User: I have a nanobody (VHH) modelled against a nucleotidyltransferase from Flammeovirga, possibly only one domain of it. Both chains are numbered sequentially.
Target sequence: MDNFKELRWRERFQDLSKSFNKLEVALKRDHSDEIIRAGIIQFFEMTFELSWKTLKDYLESEGYEVKSPRATIQQAYQISVIKEGHQWIDALNKRNLMAHTYDEDLSLEAIHLIEKEYILLLRDLIKFFENEQ
Starting nanobody: QVQLVESGGGLVQAGGSLRLSCAASGITFRLRIMAWYRQDPGKQRALVARIGLFGITKYDDSVKGRFTISRDNAKNTVHLQMNSLKPEDTAVYYCNAAELLGTLSYWGQGTQVTVSS
How does this starting design sit on the target?

Model: It lies mainly against target helices, with CDR2 in the middle. Arg50 forms salt bridges with the target's Asp103 and Asp105 and packs against Leu106. Leu53, Phe54 and Ile56 each give a backbone hydrogen bond to Glu109. Their side chains also pack: Leu53 on Leu113, Phe54 on Glu109, His112, Leu113 and Lys116, and Ile56 on Asp105, Leu108 and Glu109. In CDR1, Arg30 pairs with Glu117. In CDR3, Leu100 covers Lys94, Leu106, Glu109 and Ala110, while Leu101 meets Leu97, Met98 and Thr101. These structures and binding effects are all computed estimates, and only experiments could confirm them. This design is the first reference.

User: What does R30T + I33T + R50V + K58Y do, with two swaps in CDR1 and two in CDR2?

Model: The variant is predicted to be deleterious, so the reference stays. Arg30 loses its salt bridge with Glu117, Arg50 loses its pairing with Asp103 and Asp105, and the model no longer places the binder reliably. Ile33 and Lys58 made only light contacts before. A likely contributor is R50V, since valine has no charge to offer two aspartates, but four swaps together can't be separated.

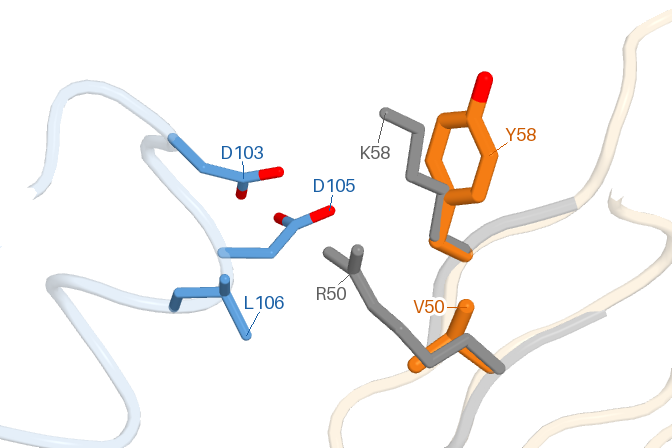
R50V and K58Y near target residues Asp103, Asp105 and Leu106, laid onto the earlier pose; old side chains gray, new ones orange, target residues blue. Each close-up shows one of several predicted models, with close polar atoms joined by dashes; the description keeps to bonds found in a majority of the models.

User: And L31Y + I33W + G52K + I56H, again split between CDR1 and CDR2?

Model: This one is expected to reduce affinity, and the reference is unchanged. Ile56 had packed on the target's Asp105, Leu108 and Glu109; with histidine there, no dependable arrangement is predicted. The other three positions only grazed Leu106, Glu109 or Glu117. Histidine's more polar ring may suit the Ile56 site poorly, though the larger side chains at 31, 33 and 52 could matter as well.

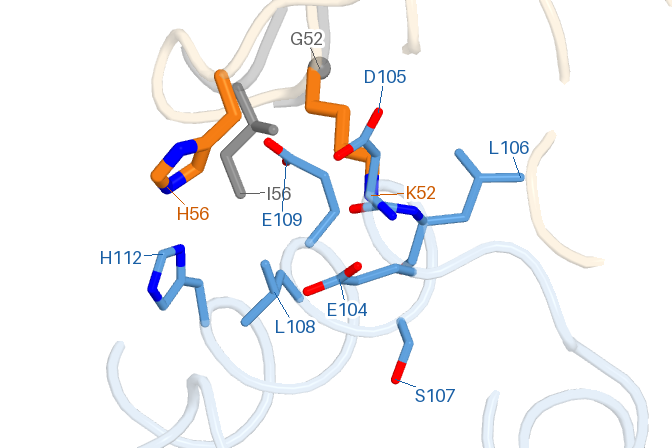
G52K and I56H laid onto the earlier pose, with target residues including Asp105, Leu108, Glu109 and His112.

User: What about R30Y + K58R + G102K, one swap in each CDR?

Model: The modelled interface deteriorates, so nothing is carried forward. Arg30's salt bridge with Glu117 disappears along with any trustworthy pose. Lys58 had been lightly touching Asp103 and Asp105, and Gly102 had been near Leu97. K58R keeps a positive charge and G102K adds one, so a simple charge count doesn't account for the result, and the contacts don't single out a culprit.

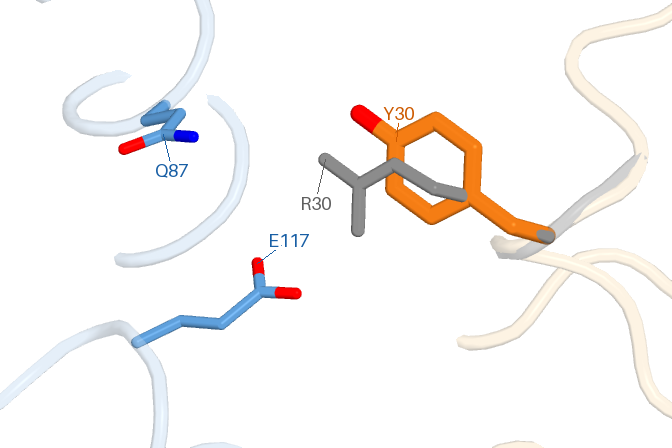
R30Y laid onto the earlier pose, with target residues Gln87 and Glu117.

User: Suppose the charge at position 50 is kept: R50K + G55V + T57S, all in CDR2?

Model: The predicted effect is negative, and the reference holds. The arginine's contacts with Asp103, Asp105 and Leu106 are not recovered in any confident placement. Gly55 had sat lightly against Glu109 and Thr57 against Asp105. Lysine has the right charge but a different shape, and valine adds bulk where glycine had none; either might contribute.

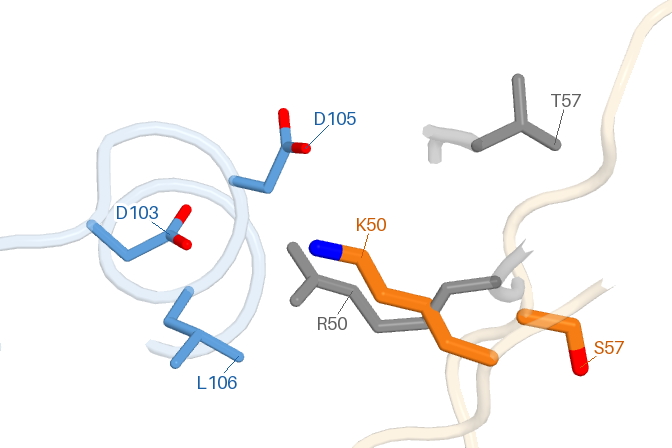
R50K and T57S, with target residues Asp103, Asp105 and Leu106.

User: Next, R30M + L31F + F54L + K58G?

Model: The variant is expected to reduce affinity, so the reference remains. Phe54 had been the broadest contact, packing on Glu109, His112, Leu113 and Lys116, and Arg30 had paired with Glu117. Neither interaction survives in a reliable model. Leucine keeps the greasy character at 54 but lacks the flat aromatic ring, which may be part of the problem. The swaps at 30, 31 and 58 prevent a firm assignment.

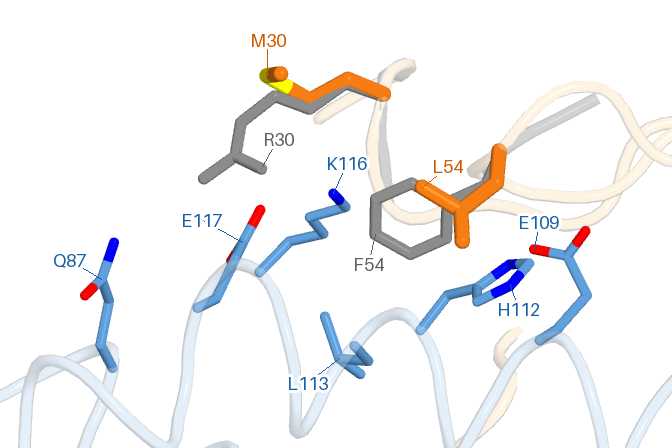
R30M and F54L laid onto the earlier pose, with target residues His112, Leu113, Lys116 and Glu117 among those shown.

User: Now a single swap in CDR2, L53P?

Model: It is predicted to be strongly beneficial, and Pro53 joins the reference. Contacts alone don't explain this. Leu53's backbone hydrogen bond to Glu109 and its packing on Leu113 are gone, leaving Pro53 packed on Glu109. In CDR3, Leu100 also gives up Lys94, Leu106 and Ala110, while Leu101 gains Lys94. Proline is the most rigid residue, so a steadier loop is one possible reason.

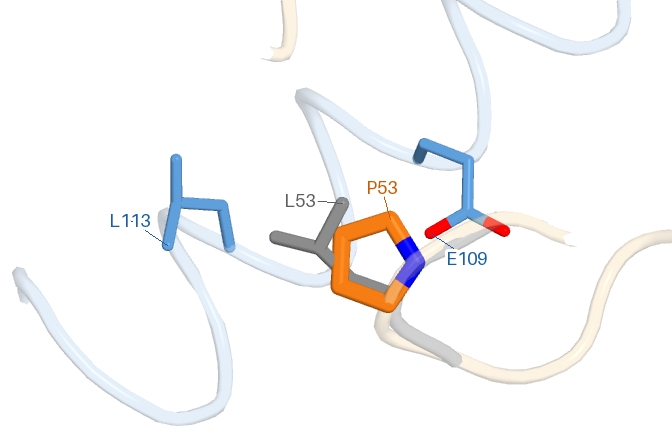
L53P, with target residues Glu109 and Leu113.

User: Starting from that reference, what about R30K + R50K + F54W + L100M?

Model: The modelled interface deteriorates sharply, and the reference is kept. The salt bridges of Arg30 with Glu117 and Arg50 with Asp103 are lost, as are Phe54's wide packing and Leu100's contact with Glu109. Both lysines preserve positive charge, so charge alone isn't sufficient here. Tryptophan's extra size at 54 may be hard to accommodate, but the variant doesn't test that separately.

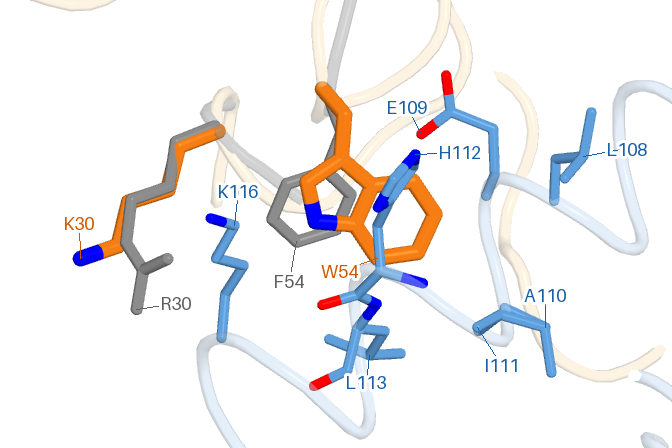
R30K and F54W laid onto the earlier pose, with target residues including Glu109, His112, Leu113 and Lys116.

User: Try F54Y + A98K + L100F, with one swap in CDR2 and two in CDR3?

Model: This is predicted to be deleterious, so none of the three is adopted. Yet the contacts look richer. Tyr54 keeps Phe54's packing and its backbone hydrogen bond to Glu109, then adds a hydrogen bond to Glu117. Phe100 reaches Glu109, Ala110 and Leu113, and Lys58 packs on Asp105. Lys98 touches nothing steadily. The listed contacts therefore don't explain the loss.

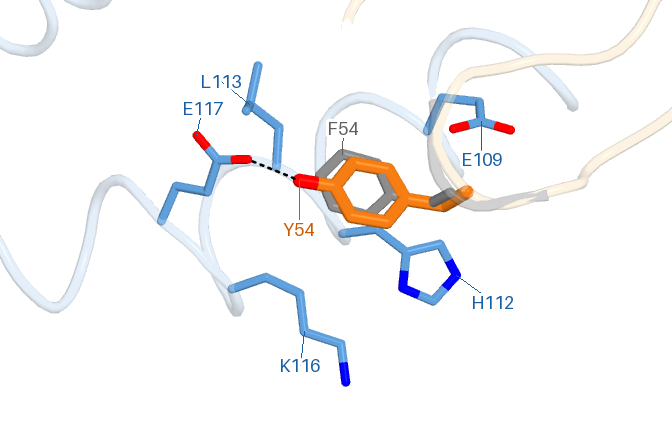
F54Y, with target residues Glu109, His112, Leu113, Lys116 and Glu117.

User: What if F54Y + A98K comes with R30S + L31K instead, leaving Leu100 alone?

Model: The variant is expected to enhance affinity, and all four swaps enter the reference. Ser30 gives up Arg30's salt bridge with Glu117, but Tyr54 now hydrogen-bonds to that same glutamate while keeping its packing. That may compensate for the lost charge pair. Ile56 also gains His112 and Lys58 gains Asp105, although the binder's Glu99 lies near Asp90, a like charge. Lys31 and Lys98 have no steady contact, so their share is unknown.

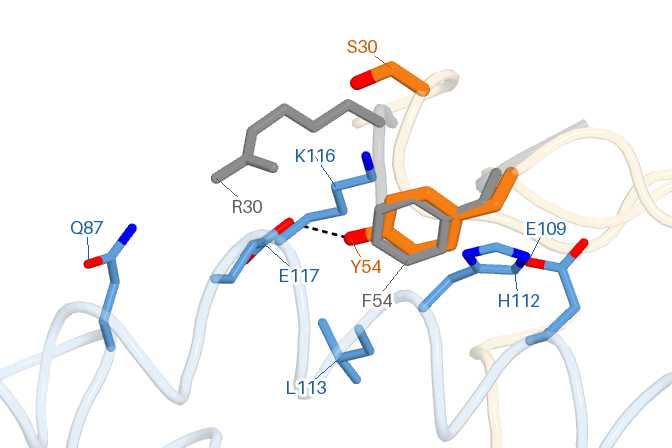
R30S and F54Y, with target residues Glu109, His112, Leu113, Lys116 and Glu117 among those shown.

User: On the updated reference, what does the lone CDR2 swap I56R do?

Model: The predicted effect is strongly negative, and Ile56 stays. It had packed on Asp105, Leu108, Glu109 and His112, with a backbone hydrogen bond to Glu109. Arginine leaves no dependable pose, and because this is the only swap, the loss belongs to it. Its long, charged side chain probably fits badly where a compact, greasy one had packed, even with acidic residues nearby.

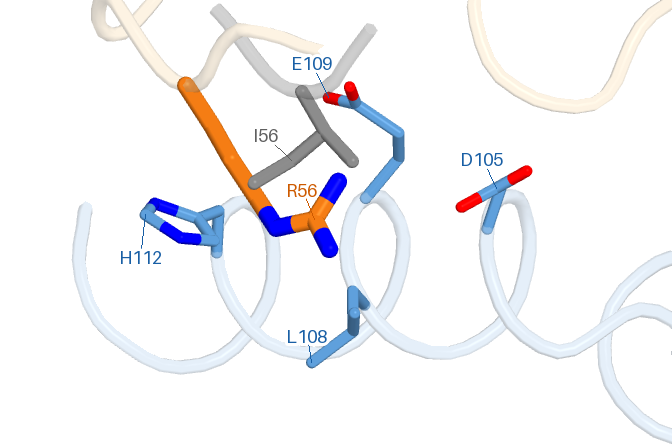
I56R, with target residues Asp105, Leu108, Glu109 and His112.

User: And Y54V + K58N + L101G + G102N, across CDR2 and CDR3?

Model: Affinity is expected to fall steeply, so the reference doesn't change. Three working positions are altered: Tyr54, with its packing and its link to Glu117; Lys58, which pairs with Asp103; and Leu101, which packs on Lys94, Leu97, Met98 and Thr101. The replacements remove an aromatic ring, a charge and a greasy side chain, a plausible reason for the missing pose. Their separate costs can't be read from this variant.

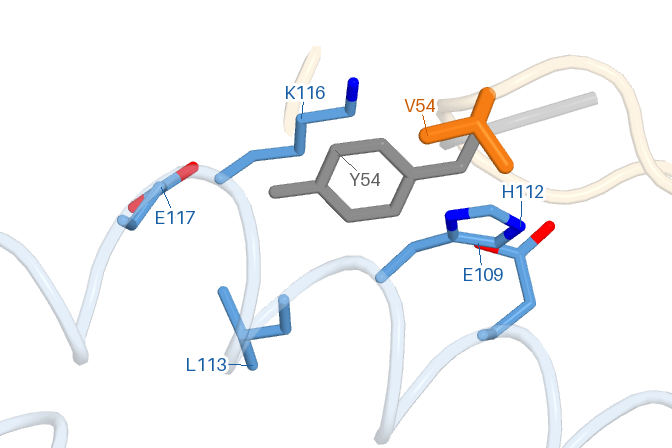
Y54V laid onto the earlier pose, with target residues Glu109, His112, Leu113, Lys116 and Glu117.

User: How about S30R + K31L + P53L + Y54F?

Model: The modelled interface becomes far worse, and the reference stands. All four swaps restore starting residues, leaving Lys98 as the only difference from the original nanobody. Pro53's packing on Glu109 and Tyr54's hydrogen bond to Glu117 are no longer confidently modelled. Losing the rigid proline may matter, in line with the single swap at 53, but this reversal doesn't divide the cost among the four.

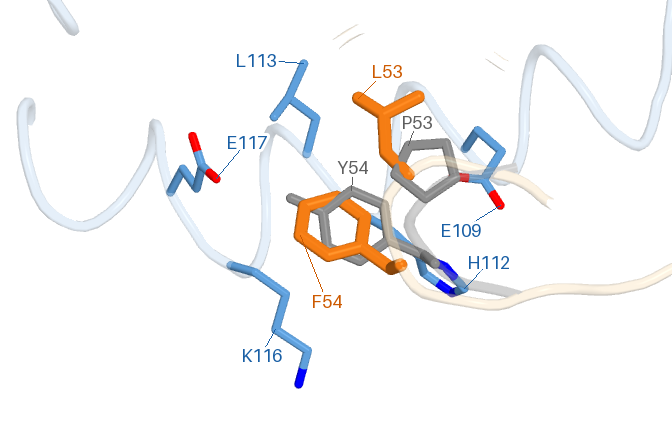
P53L and Y54F, with target residues Glu109, His112, Leu113, Lys116 and Glu117.

User: Consider greasy or aromatic replacements: R50I + I56L + L101Y?

Model: The variant is predicted to be highly deleterious, and no swap is kept. Arg50's salt bridges with Asp103 and Asp105 vanish, and the former packing of Ile56 and Leu101 is not reliably reproduced. Isoleucine can't answer the aspartates' negative charge, which probably hurts. I56L is a milder change in character, but its own effect is hidden by the other two.

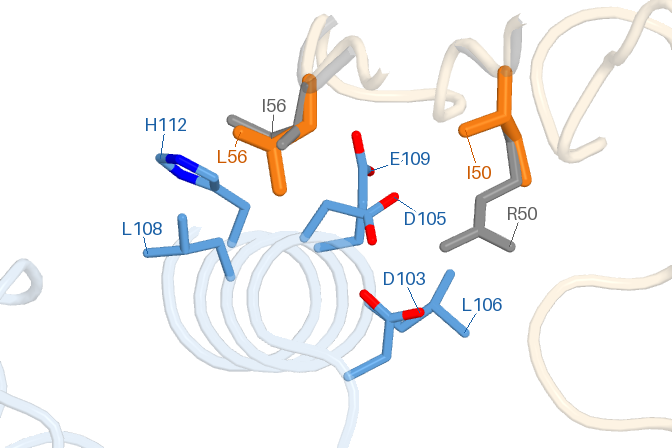
R50I and I56L laid onto the earlier pose, with target residues including Asp103, Asp105, Leu108 and His112.

User: Then R50I + P53H + I56H + K58R, four swaps within CDR2?

Model: A large loss of affinity is predicted, leaving the reference as it was. The variant disturbs Arg50 and Lys58, which face Asp103 and Asp105, as well as Pro53 and Ile56, which pack on Glu109. No trustworthy pose remains. K58R retains its positive charge, so the lost charge at 50 is the likelier electrostatic problem; the two histidines may add to it.

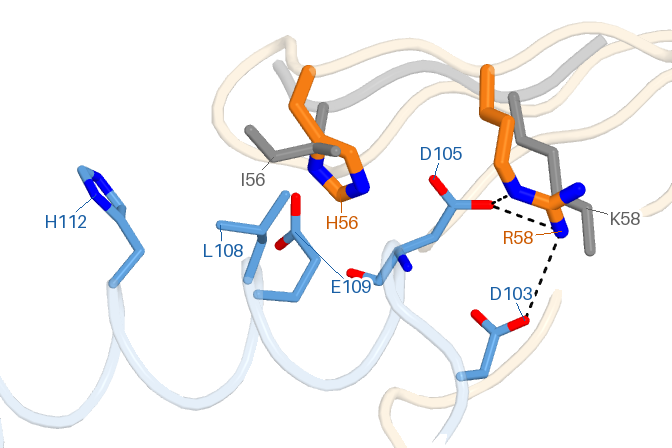
I56H and K58R, with target residues Asp103, Asp105, Leu108, Glu109 and His112.

User: What does R50E do by itself?

Model: It is predicted to be severely deleterious, so Arg50 remains. Arginine paired with Asp103 and Asp105 and packed on Leu106; with glutamate, the model finds no convincing placement. The likely reason is direct: a negative side chain now faces two negative target residues. No other swap shares the blame.

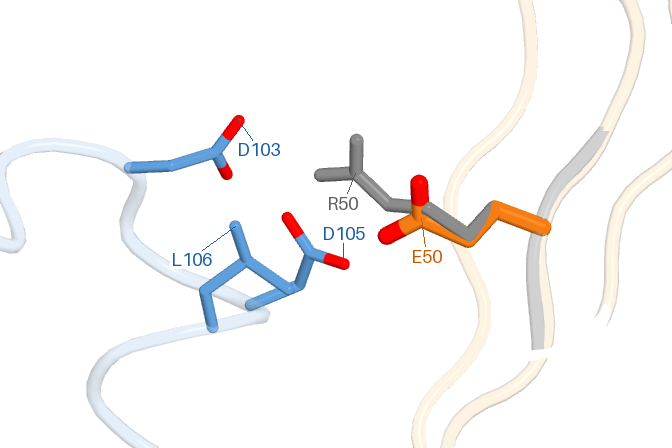
R50E laid onto the earlier pose, with target residues Asp103, Asp105 and Leu106.

User: And R50S + G52E + P53Y + G55R, also in CDR2?

Model: The predicted effect is strongly negative, and all four are dropped. Arg50's salt bridges are lost, as are Pro53's packing on Glu109 and Gly55's backbone hydrogen bond to that residue. Serine removes a useful charge, while G52E brings a negative one close to Glu109, so unfavorable electrostatics are a reasonable inference. The bulk added at 53 and 55 is another possible cause.

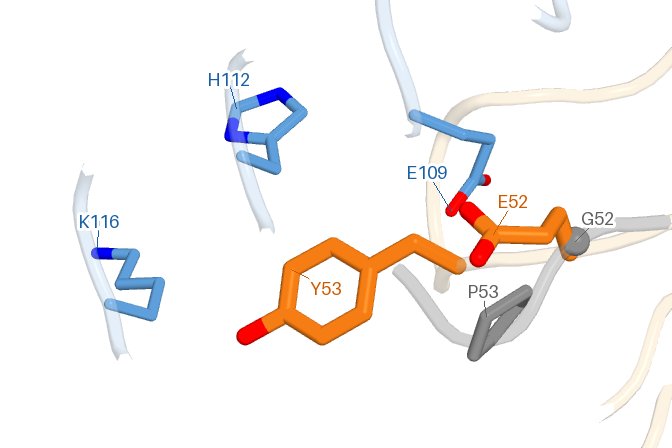
G52E and P53Y laid onto the earlier pose, with target residues Glu109, His112 and Lys116.

User: Finally for comparison, R32F + I33V in CDR1 with L100F in CDR3?

Model: The variant is predicted to be beneficial, and all three swaps join the reference. Phe100 packs on Glu109 and Ala110, where Leu100 had only Glu109; the larger aromatic side chain may help by covering more surface. Phe32 has no steady target contact, and Val33 grazes Leu106 just as Ile33 did. Glu99 loses its salt bridge with Lys94 but also its like-charge proximity to Asp90, and Leu101 drops Thr101. The gain can't be assigned to one swap.

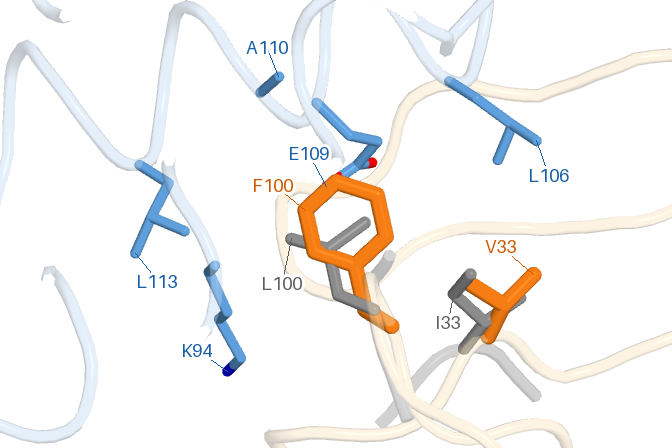
I33V and L100F, with target residues Lys94, Leu106, Glu109, Ala110 and Leu113.

User: Which design is the overall best, and how does it differ from the start?

Model: It is this last variant, predicted to be far better than the starting nanobody, with a confidently modelled interface. It carries R30S + L31K + R32F + I33V + L53P + F54Y + A98K + L100F.
Final nanobody: QVQLVESGGGLVQAGGSLRLSCAASGITFSKFVMAWYRQDPGKQRALVARIGPYGITKYDDSVKGRFTISRDNAKNTVHLQMNSLKPEDTAVYYCNAKEFLGTLSYWGQGTQVTVSS

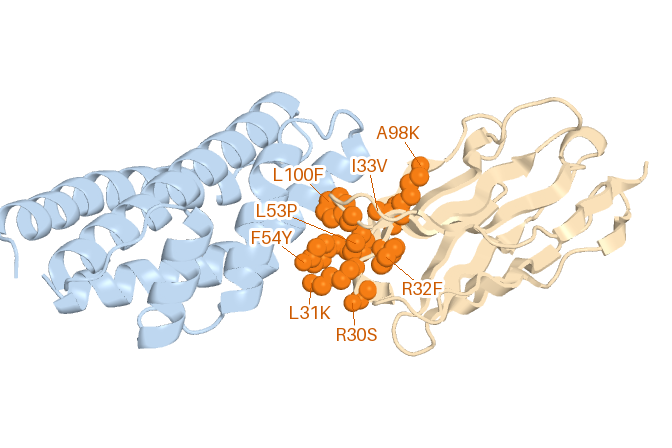
The whole final complex, target pale blue and binder pale orange, with side chains that differ from the start as orange spheres.

User: So what does this target want from a binder?

Model: The predictions favor a CDR2 that matches charge on one side and packs closely on the other. Position 50 needs arginine facing Asp103 and Asp105. Glutamate fails there on its own, and valine, isoleucine, serine and even lysine appear only in losing combinations. Lysine at 58 supports the same acidic patch; its replacements also lose, but always in company.

Position 56 favors isoleucine against Leu108, Glu109 and His112. Arginine alone is strongly disfavored, while histidine and leucine are tested only in groups. Proline at 53 has the clearest support of any gain, having improved the prediction by itself. At 54, an aromatic side chain looks right: tyrosine can pack and reach Glu117, though it occurs in both a losing and a winning variant. Gly55 is best left small, since valine and arginine both sit in losing groups.

In CDR3, leucine at 101 suits the surface around Lys94, Leu97 and Met98. Phenylalanine at 100 can cover Glu109 and Ala110, but its record is mixed, so its value seems to depend on the surrounding sequence. The salt bridge from Arg30 looks dispensable once Tyr54 reaches Glu117. The contributions of Lys31, Phe32 and Lys98 remain unclear, as none makes steady contact.

Above all, avoid negative charge facing Asp103 and Asp105, and avoid a long charged side chain at 56. Extra contacts alone are not a safe guide: one variant gains several and is still predicted to be worse, while L53P loses several and is predicted to be far better.